# Fitting an antibody to a zinc-binding dehydrogenase

A glutamate projects from a helix of the target, a zinc-binding dehydrogenase from Enterobacteriaceae, within reach of both chains of the starting antibody Fv. The structures and binding outcomes described here were all predicted by computer, and none was measured.

The target, possibly a single domain of the enzyme: AAMLADVKPGKKIIILGAGCIGLMTLQACKCLGATEIAVVDVLEKRLIMAEQLGATVVINGAKEDTIARCQQFTEDMGADLVFETAGSS

The starting Fv: VH: EVQLVESGGGLVQPGRSLTLSCGASGFTFEDYLMHWVRQAPGKGLEWVSGIYSDPDFTGYADSVKGRFIISRDNAKNSLYLHMRSLTAEDTALYYCAKPLNRVVSGNGGLAYWGQGTLVTVSS VL: QSVLTQPPSVSAAPGQKVAISCSGSTSVRSFELLSWYQQFPGTAPKLLLYDANKRASGIPDRFSGSKSGTSATLGITGLQTGDEAVYFCSTKGGGGAALLFGGGTKLTVL

Computed backbone of the complex, before any changes:
């Protein structure tokens, strides 16, 4: 809740996890005007759903170098906000 | 080396069916969203259909929805387009195309294209 | 549905520069993921730029891209006769796997 209050247009956002909470977080960020959102998971079906819901970048941590992809996404400046959503309910 | 080779095009009468194939090599085919894009003679590019690495997730242009079915056989590194109820407006060179980045539709652009297979629908 | 609009043609002399615009209809939402393609007669399209301004492998830096709002521009400097081709913009469409293409711009180098 407090972290969502920091979501603004122009922020670069990374969401860790594309389960139920991760996808809800993605949709909330989109509603708050975020346009640059990366989502990380290891399950392909979850990442396809994230992409369909408007994630700008999806990263499969089981098949790719997550750190390198995140550095490309943030242009080496780090993310403005990171949401960790794995295991939450 | 990434290679995409389309086949199955030809001359068909309106109302008939045709199946296009695309053989892929040089990359882990099953990891990529794959696309069919067509170009009518002298005209621009038109996206036709796409299929995700999970073949249960597909998309179609409105102009072909209900008539065309995209499918893939990951064991054979093959992409298919089953076209039914063909009309003259389906006449085009059909390209198989692969995005630059794995998993993600559209992100990174369509980096690899085949040379196309021509479908001509004429009475 | 969404439409991408390009001028049908542009022309310039060798050595000059040109800009090719790509404008989205009000329903186009994703110019972050815009790409540009070059197509010579009788050949498949070739990816020039992706993510609005990143050059594909092997593309010289005289090809550049920019975006502002729902508009994007391909810039080409130091025009060569070999740049004569049709140029397409493309971006993610309204849902899932869908892509949109502009109508194409024929560049003539005189």

Residues are numbered sequentially along each chain, without an antibody numbering scheme. Antibody residues are marked heavy or light, and all others are the target's.

In the starting model that glutamate, Glu51, formed a hydrogen bond with heavy Tyr52 and a salt bridge with light Lys92. Heavy Tyr52 and heavy Phe57 rested on the target's Ile48, and heavy Val104 on its Val58. Each round was built on and compared with the working design, the best found up to that point.

## 1. Heavy R102V

Swapping heavy Arg102 in CDR-H3 for valine was predicted to be neutral. The arginine had lain against the target's Lys63 and Glu64, bringing two positive charges close together. Valine removed that pairing but only grazed Glu64, while heavy Val103 settled against Glu64 and heavy Val104 against Ile48. The gains and losses may have cancelled, and the arginine stayed.

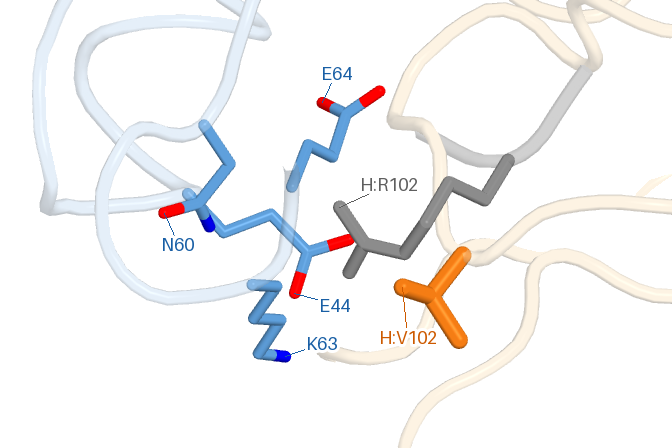
Heavy R102V beside the target's Glu44, Asn60, Lys63 and Glu64, with the old side chain in gray, the new one in orange and target residues in blue. The close-ups each come from a single predicted structure, whose polar contacts are dashed; the discussion ignores those that don't recur across predictions.

## 2. Light L33M

Light L33M, in CDR-L1, left predicted binding about where it was. Leucine and methionine both just brushed the target's Thr56, so a more flexible hydrophobic side chain apparently found nothing more to hold. The swap was not kept.

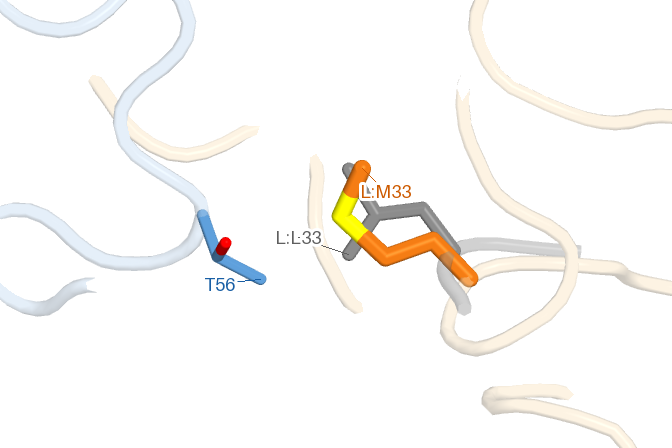
Light L33M next to the target's Thr56.

## 3. Heavy V103W

Tryptophan in place of heavy Val103, in CDR-H3, was also predicted to be neutral. Valine had made glancing contact with the target's Glu44 and Val58, and tryptophan did the same with Glu44 and Glu64. A large ring generally helps when it lies against a surface, which this one did not. The starting Fv remained the working design.

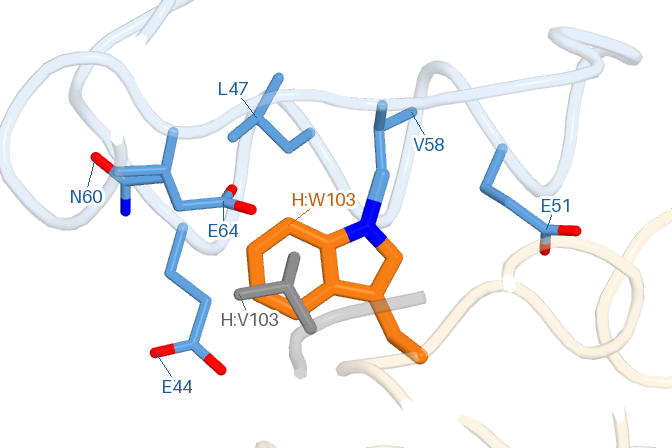
Heavy V103W with the target's Glu44, Leu47, Glu51, Val58, Asn60 and Glu64.

## 4. Heavy S53T/light E32F

The pair heavy S53T/light E32F was predicted to strengthen binding. In CDR-L1, light Glu32 had sat near the target's Glu36, acid facing acid. Phenylalanine removed that charge and nestled against Val57 and Phe73, while light Arg29 gained a hydrogen bond to Thr35 and contact with Glu36. In CDR-H2, heavy Thr53 gave up the serine's hydrogen bond to Glu44 and only skimmed Glu44 and Ile48.

Trading repulsion for hydrophobic contact is a plausible explanation, but neither swap was tried alone, so the credit belongs to the pair. Both entered the working design.

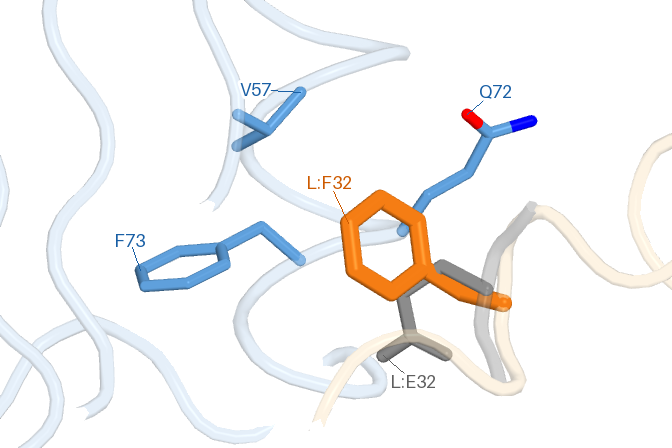
Light E32F with the target's Val57, Gln72 and Phe73, the old binder superimposed on the new pose.

## 5. Heavy Y52L

Heavy Y52L, in CDR-H2, was predicted to weaken binding sharply. Tyrosine had covered the target's Ile48 and Glu51 while hydrogen bonding to the latter. Leucine is hydrophobic but has neither a ring nor a hydroxyl, and their loss may explain the drop. The variant could not be placed reliably on the target, so its contacts are unknown. Tyrosine was retained.

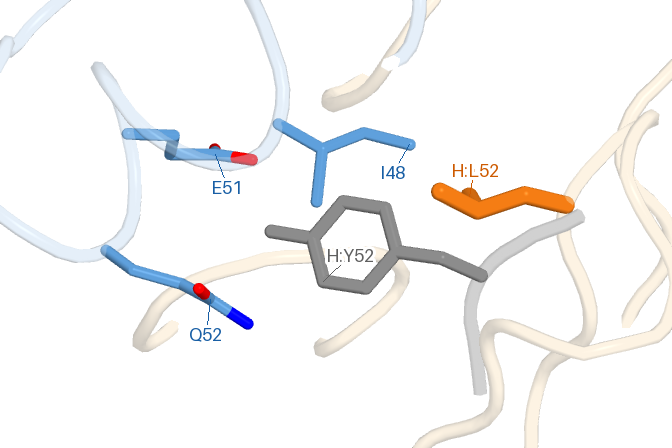
Heavy Y52L with the target's Ile48, Glu51 and Gln52.

## 6. Light G96Y

Light G96Y, in CDR-L3, came out level in the prediction. The glycine had made a backbone-to-backbone hydrogen bond with the target's Glu51, whereas tyrosine leaned on Ile48 and Gln52. Meanwhile heavy Tyr52 lost its packing on Glu51, and light Arg29 let go of Thr35 and Glu36. The new contacts seem only to have replaced old ones, and the working design was unchanged.

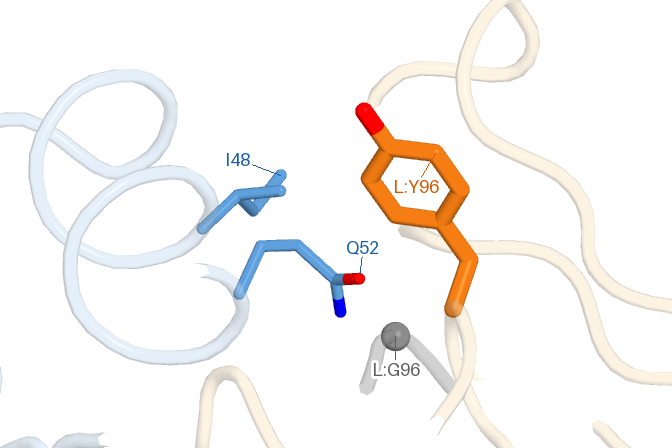
Light G96Y near the target's Ile48 and Gln52, with the old binder overlaid on the new pose.

## 7. Heavy Y52T

With threonine at heavy position 52, the design came out far behind in the prediction. Again no dependable pose emerged. Threonine has a hydroxyl, but on a side chain probably too short to cover the target's Ile48 and reach Glu51. Together with leucine, it suggested that neither hydrophobicity nor a hydroxyl alone could stand in for tyrosine. The swap was discarded.

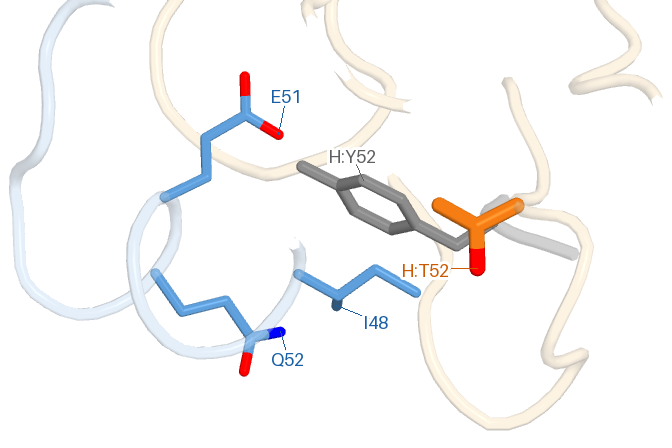
Heavy Y52T with the target's Ile48, Glu51 and Gln52.

## 8. Heavy D54S

Heavy D54S, in CDR-H2, was predicted to be deleterious. Aspartate had formed a salt bridge with the target's Lys45, while the uncharged serine merely brushed Lys45 and Ile48. Light Arg29 also lost its hydrogen bond to Thr35. The missing charge pair is the likeliest cause, and aspartate stayed.

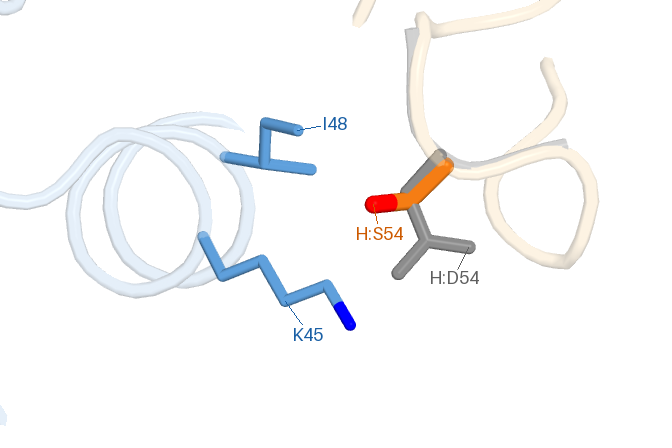
Heavy D54S beside the target's Lys45 and Ile48.

## 9. Heavy S105D

Replacing heavy Ser105 in CDR-H3 with aspartate was predicted to be beneficial. Serine had hydrogen bonded to the target's Glu51. Aspartate instead formed a salt bridge with Arg69, lay against Val58 and hydrogen bonded to that residue's backbone.

Other hydrogen bonds shifted too. Heavy Asn107 gained one to the backbone of Thr56, the backbone of light Ala97 took over from light Gly96 at Glu51, and light Arg29 lost its bond to Thr35. A short acidic side chain seems well suited to linking a strand's backbone with a nearby arginine. The swap joined the working design.

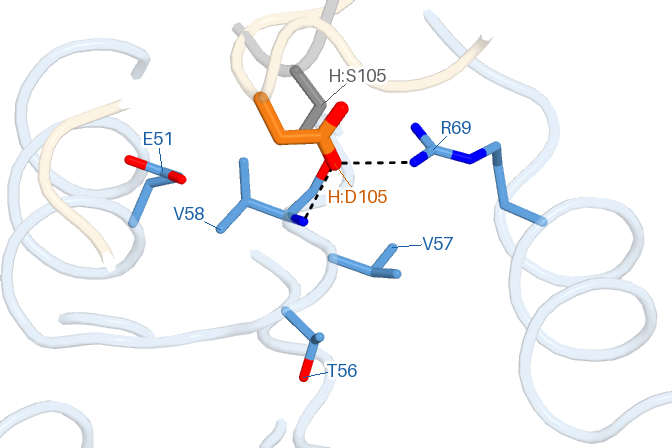
Heavy S105D among the target's Glu51, Thr56, Val57, Val58 and Arg69.

## 10. Heavy N101D

Heavy N101D, also in CDR-H3, came out behind in the prediction. Neither asparagine nor aspartate touched the target consistently, and the only loss was the packing of light Lys92 against Glu51. The contacts do not really explain the result, though the added charge may have disturbed the loop or been unwelcome near an acidic surface. Asparagine was kept.

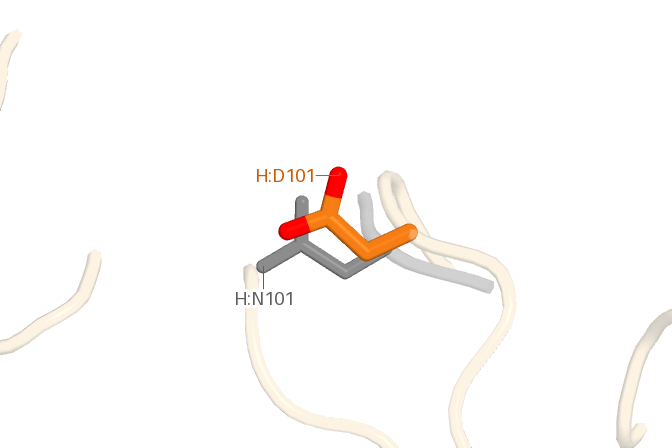
Heavy N101D, with no target residue close enough to be drawn.

## 11. Heavy D105Q

Changing the new heavy Asp105 to glutamine was predicted to weaken binding. Glutamine spread across the target's Glu51, Val57 and Val58, hydrogen bonding to Glu51 and to the backbones of Thr56 and Val58. Heavy Val103 also gained contact with Glu64, and light Phe32 with Gln72.

However, the Arg69 salt bridge disappeared, as did the hydrogen bonds from heavy Asn107 and light Ala97. Since serine and glutamine both trailed aspartate, charge pairing probably mattered more here than breadth of contact. Aspartate remained.

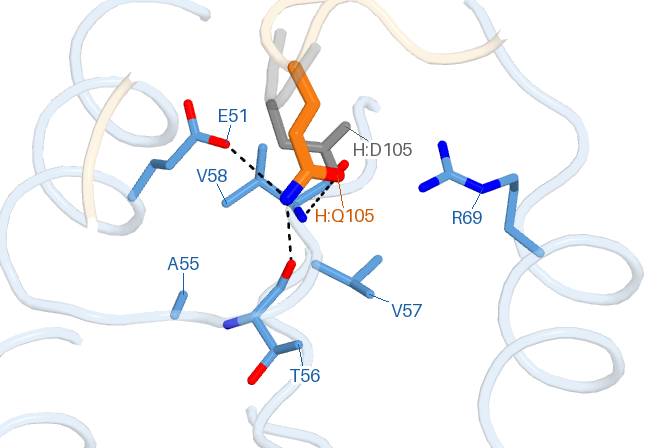
Heavy D105Q among the target's Glu51, Ala55, Thr56, Val57, Val58 and Arg69.

## 12. Heavy Y52R/V103N

The double swap heavy Y52R/V103N was predicted to be strongly deleterious. Heavy Tyr52 had by then covered the target's Ile48, Glu51 and Gln52 and kept its hydrogen bond, whereas heavy Val103 only grazed Glu64 and Arg69. Arginine might in principle have paired with Glu51, but the variant had no trustworthy pose. The earlier rounds point to the loss of tyrosine, although a cost from asparagine cannot be excluded. Neither swap was kept.

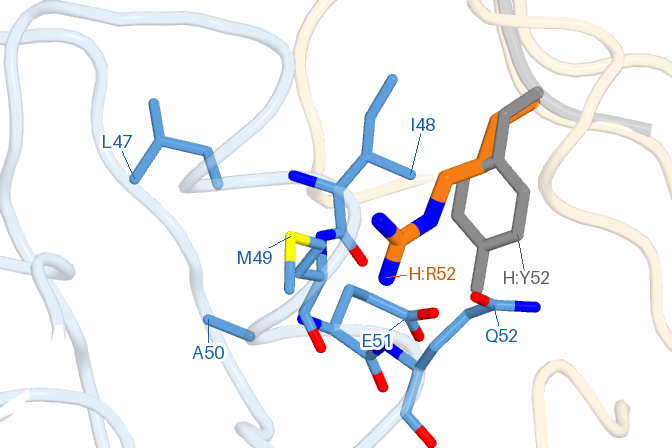
Heavy Y52R, overlaid on the earlier design's pose, with the target's Leu47, Ile48, Met49, Ala50, Glu51 and Gln52.

## 13. Light S27Y

Light S27Y, in CDR-L1, made no clear difference to predicted binding. Serine had just reached the target's Thr35, and tyrosine made no lasting contact, although light Gly96 regained its backbone bond to Glu51. The position seemed too peripheral for a ring to help, and serine stayed.

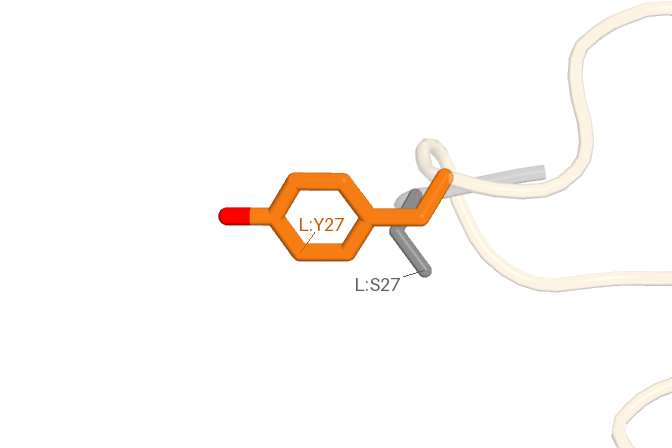
Light S27Y, with no target residue near enough to be shown.

## 14. Light G94T/G95D

Light G94T/G95D, in CDR-L3, was predicted to be neutral. Light Gly94 had skimmed the target's Gly54, and light Gly95 its Glu51, Gln52 and Gly54. The replacements kept those faint contacts and both brushed Lys30, but the aspartate formed no salt bridge with it. The backbone bond to Glu51 passed from light Ala97 to light Gly96. The loop apparently tolerated these side chains without using them, and the glycines were retained.

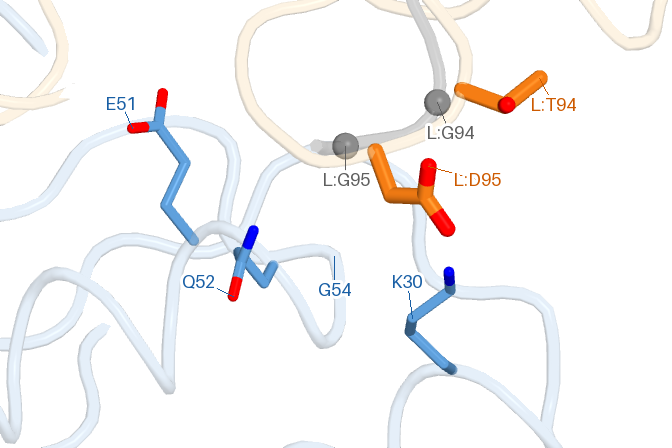
Light G94T/G95D near the target's Lys30, Glu51, Gln52 and Gly54.

## 15. Heavy V103Y

Tyrosine at heavy position 103 came out ahead in the prediction. Where valine had only grazed the target's Glu64 and Arg69, tyrosine lay against Glu64, though heavy Phe57 lost contact with Met49. A ring with a polar tip may suit this charged edge. Bulk alone is a doubtful explanation, since tryptophan had been neutral, albeit on the starting design. The swap was kept.

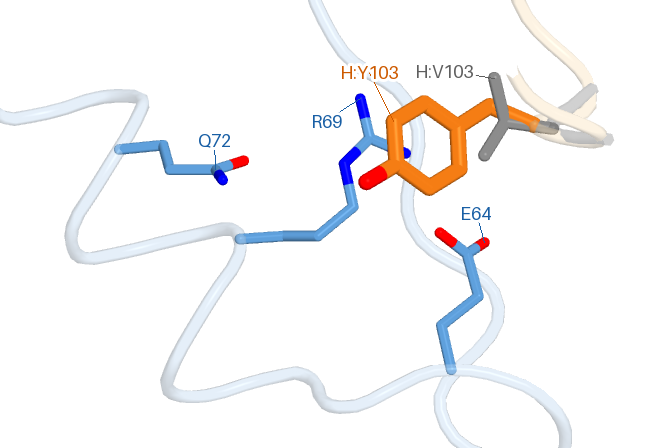
Heavy V103Y with the target's Glu64, Arg69 and Gln72.

## What the predictions favor at this site

The best design overall carried heavy S53T/V103Y/S105D and light E32F. It came out far ahead of the start in the prediction, with a moderately confident modelled interface.

The final Fv: VH: EVQLVESGGGLVQPGRSLTLSCGASGFTFEDYLMHWVRQAPGKGLEWVSGIYTDPDFTGYADSVKGRFIISRDNAKNSLYLHMRSLTAEDTALYYCAKPLNRYVDGNGGLAYWGQGTLVTVSS VL: QSVLTQPPSVSAAPGQKVAISCSGSTSVRSFFLLSWYQQFPGTAPKLLLYDANKRASGIPDRFSGSKSGTSATLGITGLQTGDEAVYFCSTKGGGGAALLFGGGTKLTVL

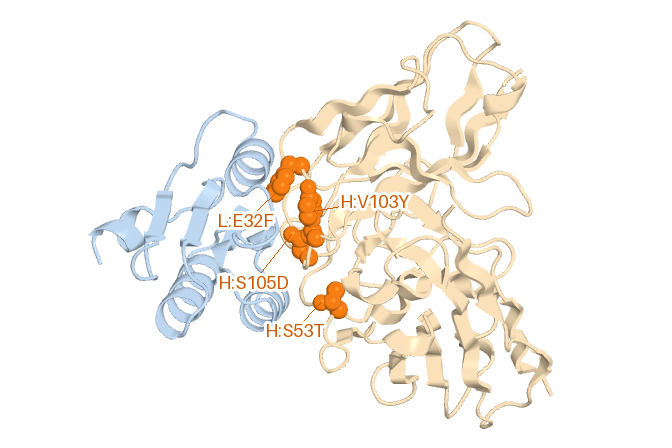
The final complex, with the target in pale blue, the binder in pale orange and the side chains that differ from the start as orange spheres.

On the helix bearing the target's Ile48 and Glu51, the predictions favor tyrosine at heavy position 52, offering both a flat surface and a hydrogen bond. In the final model, heavy Phe57 and heavy Val104 added hydrophobic cover, heavy Thr53 hydrogen bonded to Glu44, and light Arg29 and light Lys92 supplied positive charge to Glu51.

Around the target's Val58 and Arg69, they favor a short acid at heavy 105, with tyrosine at heavy 103 against Glu64. Aspartate was also preferred to serine at heavy 54, although its salt bridge to Lys45 was not among the final contacts. The Val57 and Phe73 patch appears to suit phenylalanine at light 32, a swap tested only alongside heavy S53T.

The predictions argue against replacing heavy Tyr52, neutralizing heavy Asp54 or Asp105, or placing an acid at heavy 101. Larger side chains brought no predicted gain where they only brushed the target or displaced existing contacts.